Designing an antibody Fv against OsmC, one replacement at a time

The target is the osmotically inducible protein OsmC from Synechococcales, and the binder is an antibody Fv, a heavy-chain and a light-chain variable domain.

Target sequence: MTSRTFQFRLRSSQGGPELTSQSVELERLSEEGDWQPQNPSLSTPPFRLHLIALLLCLHVHLISEARERQIPLQQVLADLSVTVSNSWDLEAVVAAFQLRLDPGASAEARAHASDEAIGAMRQRMQHSPVPRNRPAAVPMTLTIALQN

Starting design: VH: DVQLQESGPSLVKPSQTLSLTCSVTGDSIRAGFWSWIRKFPGNRLEYMGYVSGEGLTLYNPSLKSRISITRDTSKNQYYLDLNSVTTEDTATYYCANELLDYWGQGTLVTVSA VL: DIVLTQSPATLSVTPGNSVSLSCRASQSIDNDLHWYQQKSHESPRLLIKAASVRESGIPSRFSGSGSGTDFTLSINSVETEDFGMYFCQQTYNTPFTFGGGTKLEIK

Predicted complex (target, then binder):
């Protein structure tokens, strides 16, 4: 077994009713075990760009879904783990999102983040353009949890 | 290859906290997602939750905040704490990697007075 | 919660014959369905992922099919080492859930 795992994490913050992104930070776990900031460019290895695109597509659609549902989102934390074979074939994708709602939001607004809404958001994210164009044999597990 | 091994008490009294350790060798838990699953008498399996290498968690809602999964990357171990146990928590507990293709041997935990 | 219903609960078979095990989901789960084998006193073993993709090292007599709500694990020419419990699991939506299992036993 010679599979390797690529690990990325993302932190973003949102403000206002349109959930405008105030910051987005992306890091990759190096082989030495250090988190390294990622600023993608034309010099970024293409396979790494592909993996980053998976996470960013999920994130963009998460924000869009939360906005449409009037979820009072303040912060997003995300982890992406991608398992790759020795021959550079994708084997599995696991993504976990942790959402923090605005602590000043009303109970009514916070209730927009119901279990049903979260489930629907997950489905839309999984079927967004970059994730849905992965090979069909590559499973994707996507989870979303609310942080209190 | 990755190997996982559960350890902890085999007997816990009702209302106490069940605490288990999973020791991982052959890979670093700094990457990926690390799970706990349990099997009840009668062959029913329940996915309990996971912790990521960075400490993000997801828990089965059926455990109603009784559950905590944590990790220590310096020891390459992750942990299960299940509070306020009852006899209905008697089960064989397994740790497993994110793809559930590597499982520990399982440890039976009995909850009884 | 997504309920996975496995049938039959017990399946008796003479070695050399072929069998099919059923898993039905309470809602569509696309192909996010996985099959596990568990023999007595052993940990579960992943057989099939994503409904139809055989895990590395799994004999070709095992195959999976289906999508949506109806899934099948097929074992062609059952061997004596194949007897034990078989579970399906979905990762479509949280909480992830397992089926109740099918016991494959010698006839």
């Amino acid at each position: 077994m010679t599979s390797r795992t690529f690990q990325f994490r993302l932190r973003s913050s949102q403000g206002g009713p349109e959930l405008t992104s105030q910051s987005v930070e992306l890091e990759r776990l190096s082989e030495e075990g250090d988190w390294q900031p990622q600023n993608p460019s034309l010099s970024t290895p293409p396979f790494r760009l592909h993996l980053i695109a998976l996470l960013l597509c999920l994130h963009v659609h998460l924000i869009s879904e939360a906005r449409e549902r009037q979820i009072p989102l303040q912060q997003v934390l995300a982890d992406l783990s991608v398992t790759v074979s020795n021959s550079w074939d994708l084997e599995a994708v696991v993504a976990a999102f942790q959402l923090r709602l605005d602590p000043g939001a009303s109970a009514e607004a916070r209730a927009h983040a119901s279990d049903e809404a979260i489930g629907a958001m997950r489905q839309r994210m999984q079927h967004s353009p970059v994730p849905r164009n992965r090979p069909a044999a590559v499973p994707m597990t996507l989870t979303i949890a609310l942080q209190n | 290859d990755v190997q996982l091994q559960e350890s902890g008490p085999s007997l816990v009294k009702p209302s106490q906290t069940l605490s288990l350790t999973c020791s991982v060798t052959g890979d670093s838990i700094r990457a990926g997602f690390w799970s706990w699953i349990r099997k009840f008498p009668g062959n029913r399996l329940e996915y309990m939750g996971y912790v990521s290498g960075e400490g993000l968690t997801l828990y089965n809602p059926s455990l109603k905040s009784r559950i905590s999964i944590t990790r220590d990357t310096s020891k390459n171990q992750y942990y299960l704490d299940l509070n306020s146990v009852t006899t209905e928590d008697t089960a064989t507990y397994y740790c497993a990697n994110e793809l559930l293709d590597y499982w520990g041997q399982g440890t039976l935990v009995t909850v009884s007075a | 919660d997504i309920v996975l219903t496995q049938s039959p609960a017990t399946l008796s078979v003479t070695p050399g014959n072929s069998v099919s095990l059923s898993c039905r989901a309470s809602q569509s789960i696309d192909n996010d369905l996985h099959w596990y084998q568990q023999k007595s006193h052993e940990s579960p073993r992943l057989l099939i992922k994503a409904a139809s993709v055989r895990e590395s090292g799994i004999p070709s007599r095992f195959s999976g099919s289906g999508s949506g709500t109806d899934f099948t694990l097929s074992i062609n020419s059952v061997e004596t080492e194949d007897f034990g419990m078989y579970f399906c699991q979905q990762t479509y939506n949280t909480p992830f859930t397992f089926g109740g299992g099918t016991k494959l036993e010698i006839k």

The structures and the verdicts on binding in this post are all computed; none of them has been measured in an experiment. Residues are numbered sequentially along each chain.

Trial 1 makes the replacement S52E in the heavy chain. Ser52 sits in CDR-H2, where it hydrogen-bonds to the target's Asp79. Bearing the S52E substitution, the binder is predicted to bind the target less strongly, so the starting design remains the running best. The model offers no dependable placement for Glu52, so its new contacts can't be read. A likely reason is charge: glutamate brings a negative group towards an aspartate that is negative already.

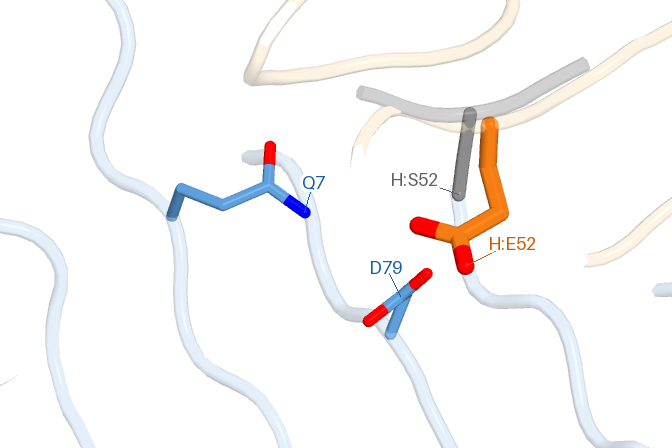
Heavy-chain S52E laid onto the earlier design's pose, with the old side chain in gray, the new one in orange and the target's Gln7 and Asp79 in blue. In every panel, a dashed line is a polar contact in that particular model; the description keeps to bonds found in a majority of the models.

Trial 2 turns to CDR-H1 of the heavy chain with F33G. In the running best, Phe33 lies against four target residues: Asp79, Ser81, Val94 and Ala96. After F33G, the binder is expected to show a loss in affinity relative to the running best, and the replacement is dropped. The pose around Gly33 is too uncertain to interpret. Still, glycine has no side chain, so the loss probably reflects the missing aromatic ring and the surface it covered.

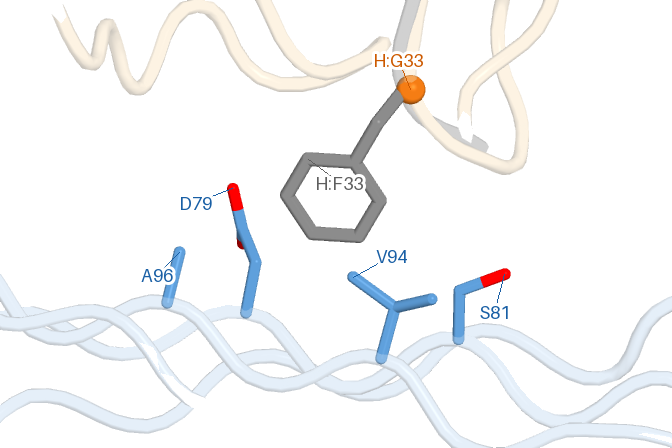
Heavy-chain F33G laid onto the earlier design's pose, beside the target's Asp79, Ser81, Val94 and Ala96.

Trial 3 moves to the light chain with N93L. Asn93, in CDR-L3, hydrogen-bonds to the target's Arg122 and also rests against it. N93L is predicted to leave the design a weaker binder, and Asn93 stays. No reliable contacts are modelled for Leu93. The probable problem is polarity, since leucine's greasy side chain can't hydrogen-bond and has little to offer a charged arginine.

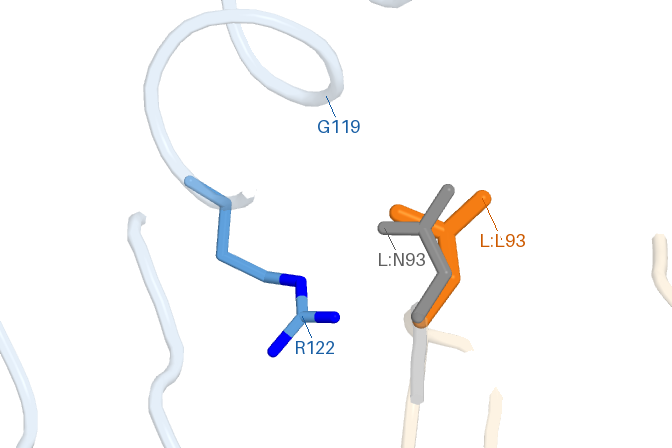
Light-chain N93L near the target's Gly119 and Arg122.

Trial 4 is F96R, also in CDR-L3 of the light chain. Phe96 packs against two target threonines, Thr141 and Thr143. What is modelled in this case is F96R, and it appears to impair binding to the target; the running best is still the starting design. The placement of Arg96 is not trustworthy. It seems likely that a charged, flexible chain is a poor substitute for an aromatic ring lying against these residues.

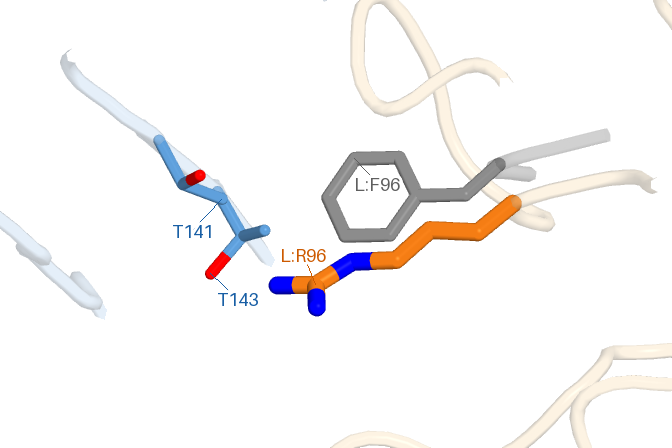
Light-chain F96R near the target's Thr141 and Thr143.

Trial 5 makes the replacement T94F, between the two light-chain positions just described. Thr94 packs on the target's Thr143. Bearing the T94F substitution, the binder is predicted to bind the target more strongly, and this version becomes the running best. Phe94 touches the same residue, Thr143, so no new partner explains the gain. The larger aromatic side chain may simply cover more of the surface there.

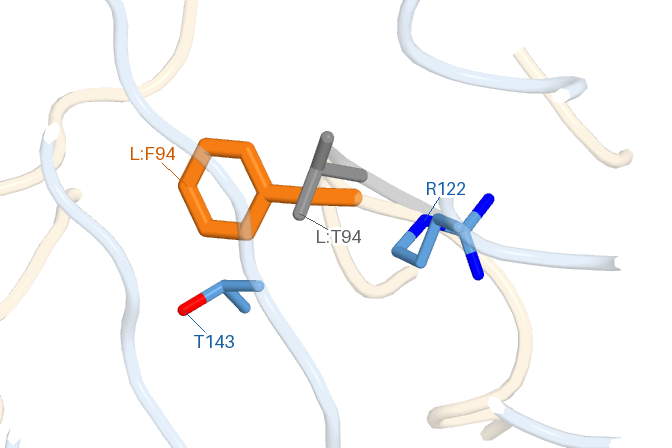
Light-chain T94F near the target's Arg122 and Thr143.

Trial 6 tests R54L in CDR-L2 of the light chain. Arg54 has no steady contact with the target in the running best. After R54L, the binder is expected to show parity in affinity with the running best, which is kept unchanged. Leu54 makes no steady contact either, although light-chain Asn93 no longer packs on the target's Arg122. The simplest reading is that a side chain this far from the target has little direct influence on binding.

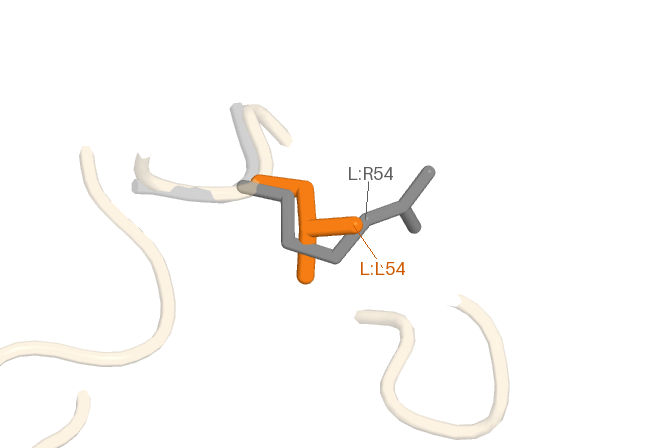
Light-chain R54L, with no target residue close enough to be drawn.

Trial 7 returns to CDR-H2 of the heavy chain with E54K. Glu54 is busy: it forms a salt bridge with the target's Arg9, hydrogen-bonds to Trp35, and packs on both of them and on Asp79. E54K is predicted to leave the design a much weaker binder, so Glu54 is retained. Lys54 has no confident placement. The charge reversal offers a plausible cause, because a positive lysine would now face the positive Arg9.

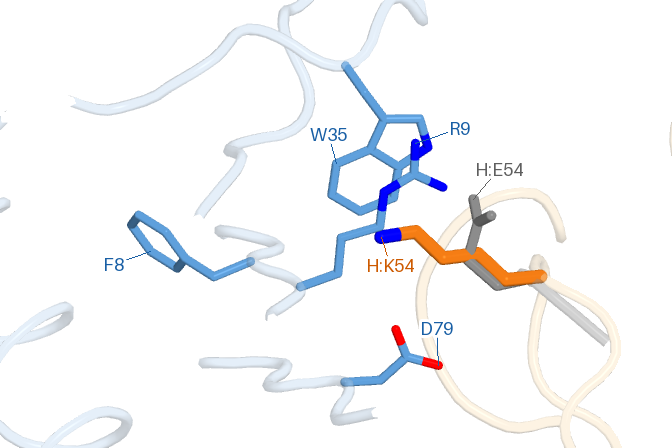
Heavy-chain E54K laid onto the earlier design's pose, near the target's Phe8, Arg9, Trp35 and Asp79.

Trial 8 makes the replacement E98Q in CDR-H3 of the heavy chain. Glu98 hydrogen-bonds to the target's Ser81 and packs on Val94. What is modelled in this case is E98Q, and it appears to enhance binding to the target by a large margin; the design carrying it is the new running best. Gln98 keeps both contacts. Elsewhere, heavy-chain Leu56 now packs on the target's Ala78, and light-chain Lys49 hydrogen-bonds to the backbone of Glu91. Glutamine is nearly the same size as glutamate but uncharged, so shedding a charge that had no opposite partner may be what helps, though the contacts alone don't account for so large a change.

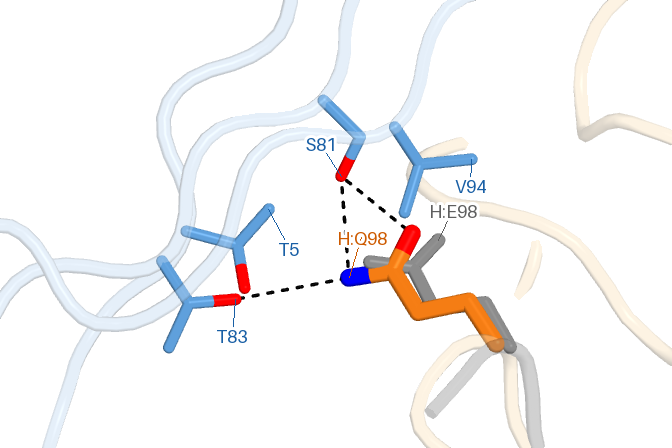
Heavy-chain E98Q near the target's Thr5, Ser81, Thr83 and Val94.

Trial 9 is A31G in CDR-H1 of the heavy chain. Ala31 packs on the target's Gln7. Bearing the A31G substitution, the binder is predicted to bind the target with unchanged strength, and Ala31 stays in the running best. Gly31 makes only faint contact with Gln7 and Leu29. Nearby, heavy-chain Arg30 gains packing on Gly33 and Glu54 gains a salt bridge with Arg11, while Glu54 gives up its hydrogen bond to Trp35 and its packing there. These gains and losses may roughly cancel.

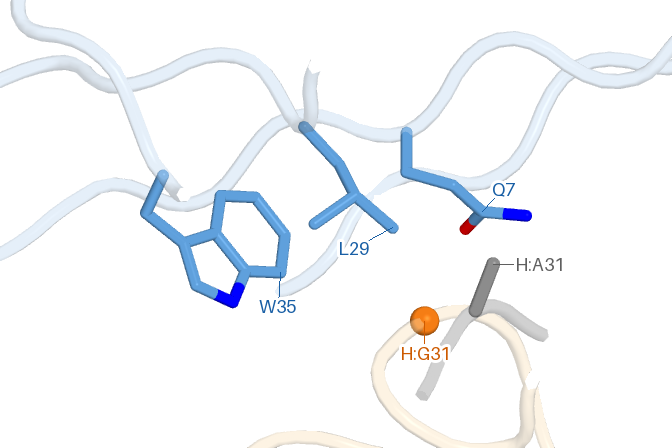
Heavy-chain A31G near the target's Gln7, Leu29 and Trp35.

Trial 10 comes back to heavy-chain position 54 with E54S. In the running best, Glu54 again has its salt bridge with the target's Arg9, its hydrogen bond to Trp35, and its packing on Arg9, Trp35 and Asp79. After E54S, the binder is expected to show a gain in affinity over the running best, and Ser54 is carried forward. The salt bridge and the Trp35 contacts are gone. In their place, Ser54 hydrogen-bonds to Asp79 through both its side chain and its backbone, and the backbone of heavy-chain Thr57 bonds to Gln98. One likely benefit is that a negative charge no longer sits beside the negative Asp79.

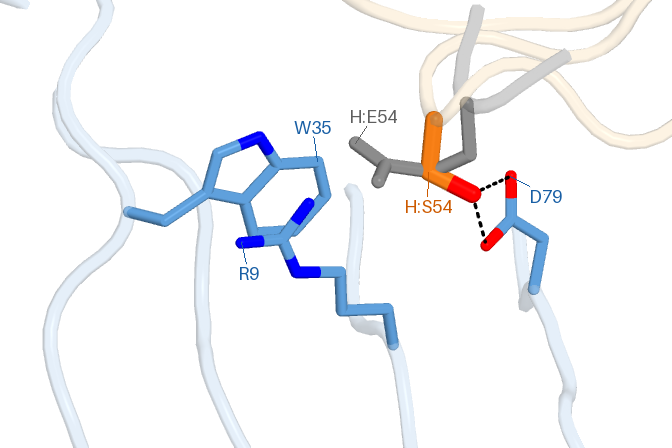
Heavy-chain E54S near the target's Arg9, Trp35 and Asp79.

Trial 11 revisits heavy-chain position 52 with S52F. Ser52 hydrogen-bonds to the target's Asp79 and packs on it. S52F is predicted to leave the design a much weaker binder, and Ser52 is kept. On paper Phe52 is well occupied, touching Gln7, Asp79, Ser81, Val94 and Ala96, and light-chain Ala50 gains packing on Ala137. But heavy-chain Phe33 loses Ser81, Tyr50 loses Ala96, and Ser54 loses its backbone hydrogen bond to Asp79. The large ring probably crowds its neighbors, a risk that the bulkier glutamate of S52E may share.

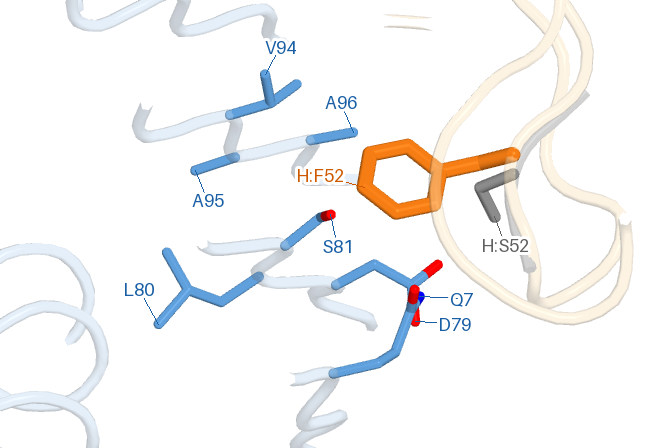
Heavy-chain S52F near the target's Gln7, Asp79, Leu80, Ser81, Val94, Ala95 and Ala96.

Trial 12 tries N93H in CDR-L3 of the light chain. Asn93 hydrogen-bonds to the target's Arg122. What is modelled in this case is N93H, and it appears to leave binding to the target unaffected; the running best does not change. His93 only grazes Gly119 and Arg122, so the hydrogen bond itself can't be worth much here. Histidine is still polar, which may be why it is tolerated where leucine was not.

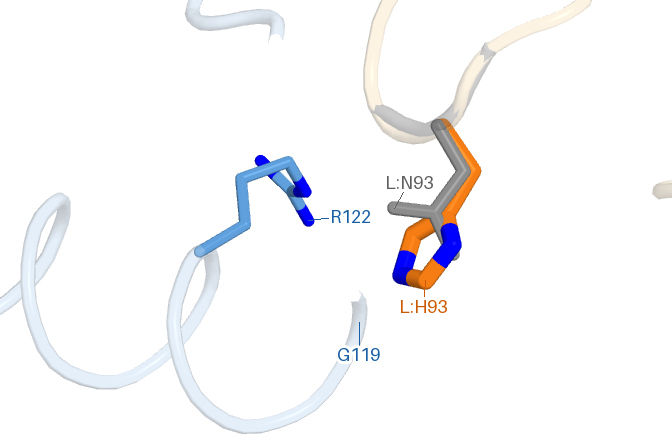
Light-chain N93H near the target's Gly119 and Arg122.

Trial 13 makes the replacement L99G in CDR-H3 of the heavy chain. Leu99 packs on the target's Ala92. Bearing the L99G substitution, the binder is predicted to bind the target with unchanged strength, and Leu99 remains. Gly99 has no steady contact with the target at all. Packing against a side chain as small as alanine's probably contributed little in the first place.

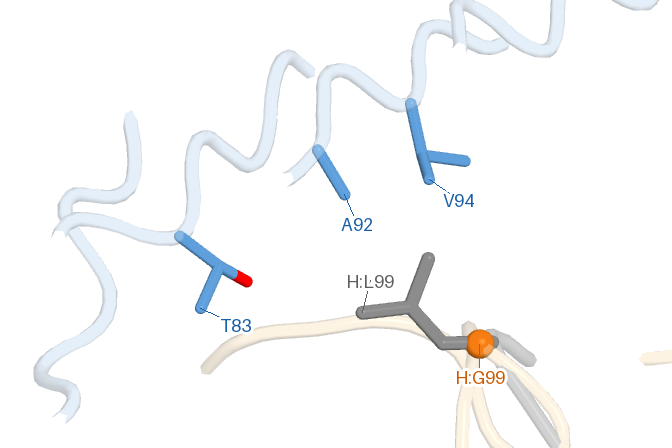
Heavy-chain L99G near the target's Thr83, Ala92 and Val94.

Trial 14 is Y92R in CDR-L3 of the light chain. Tyr92 hydrogen-bonds to the target's Arg122 through its backbone, and its side chain hydrogen-bonds to Gln123 and packs on it. After Y92R, the binder is expected to show parity in affinity with the running best, which stands. Arg92 keeps the backbone bond and gains a hydrogen bond to Gln126, but its positive charge lies close to that of Arg122. Light-chain Asp30 also loses His127, and Asp32 loses Gln126. From these contacts one might have expected a penalty, and they don't explain why none is predicted.

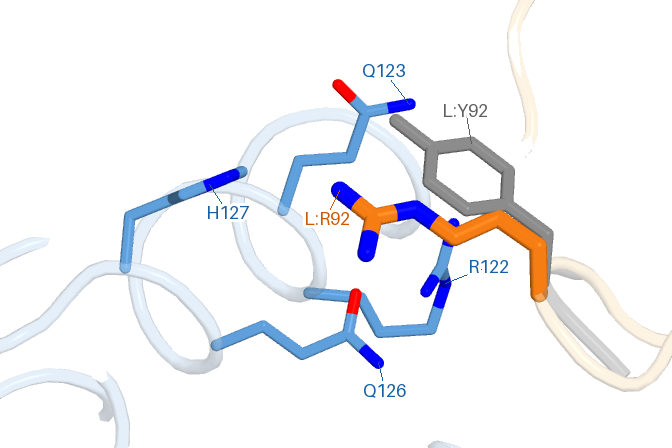
Light-chain Y92R near the target's Arg122, Gln123, Gln126 and His127.

Trial 15 makes the replacement G32S in CDR-H1 of the heavy chain. Gly32 hydrogen-bonds to the target's Gln7 through its backbone. G32S is predicted to leave the design an equally good binder, so Gly32 is kept. Ser32 retains that backbone bond and adds a side-chain hydrogen bond to Thr5. The contacts don't show why the extra bond brings no benefit.

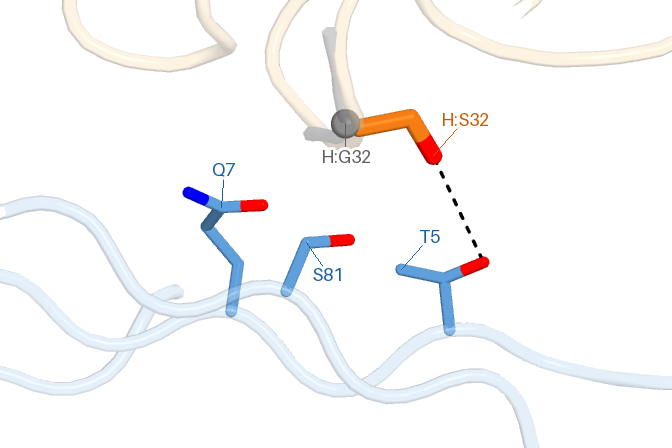
Heavy-chain G32S near the target's Thr5, Gln7 and Ser81.

The overall best is therefore the design from trial 10, which carries light-chain T94F and heavy-chain E98Q and E54S. It is predicted to bind far more strongly than the starting design.

Final design: VH: DVQLQESGPSLVKPSQTLSLTCSVTGDSIRAGFWSWIRKFPGNRLEYMGYVSGSGLTLYNPSLKSRISITRDTSKNQYYLDLNSVTTEDTATYYCANQLLDYWGQGTLVTVSA VL: DIVLTQSPATLSVTPGNSVSLSCRASQSIDNDLHWYQQKSHESPRLLIKAASVRESGIPSRFSGSGSGTDFTLSINSVETEDFGMYFCQQTYNFPFTFGGGTKLEIK

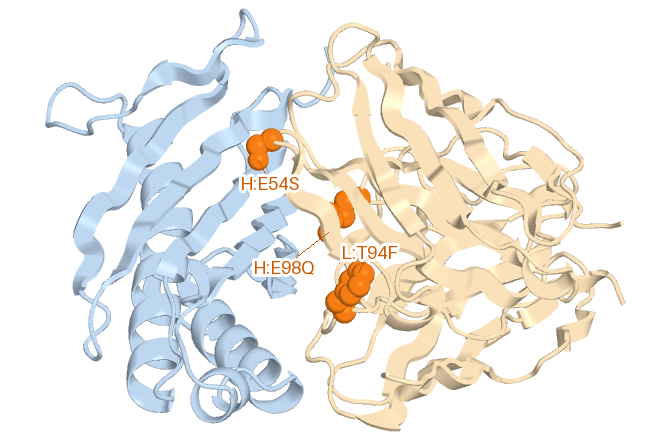
The whole final complex, with the target in pale blue, the binder in pale orange and the side chains that differ from the start shown as orange spheres.

What does this target want from a binder? In the heavy chain, the predictions favor an aromatic residue at 33, spread over Asp79, Ser81, Val94 and Ala96. They favor a small, polar serine at 52, where both glutamate and phenylalanine fare worse. At 54, near Arg9 and Asp79, serine is preferred to glutamate, and lysine is strongly disfavored. A salt bridge, then, is not automatically the best use of a position. At 98, neutral glutamine is favored over glutamate while making the same direct contacts.

In the light chain, the predictions favor aromatic residues at 94 and 96, against Thr143 and Thr141, and a polar side chain at 93, beside Arg122. Asparagine and histidine look equivalent there, while leucine does not.

Other positions appear forgiving of the single changes tried: heavy-chain 31, 32 and 99, and light-chain 54 and 92. Heavy-chain Tyr50, Leu56 and Leu58 also touch the target in the final model, but they were never varied, so their importance is open.

The things to avoid, as far as these predictions go, are added negative charge near Asp79, positive charge facing Arg9, bulk at heavy-chain 52, and the loss of the aromatic rings at heavy-chain 33 and light-chain 96. Counting contacts is an unsafe guide: S52F gains several and is predicted to be much weaker, while L99G loses its only one at no predicted cost.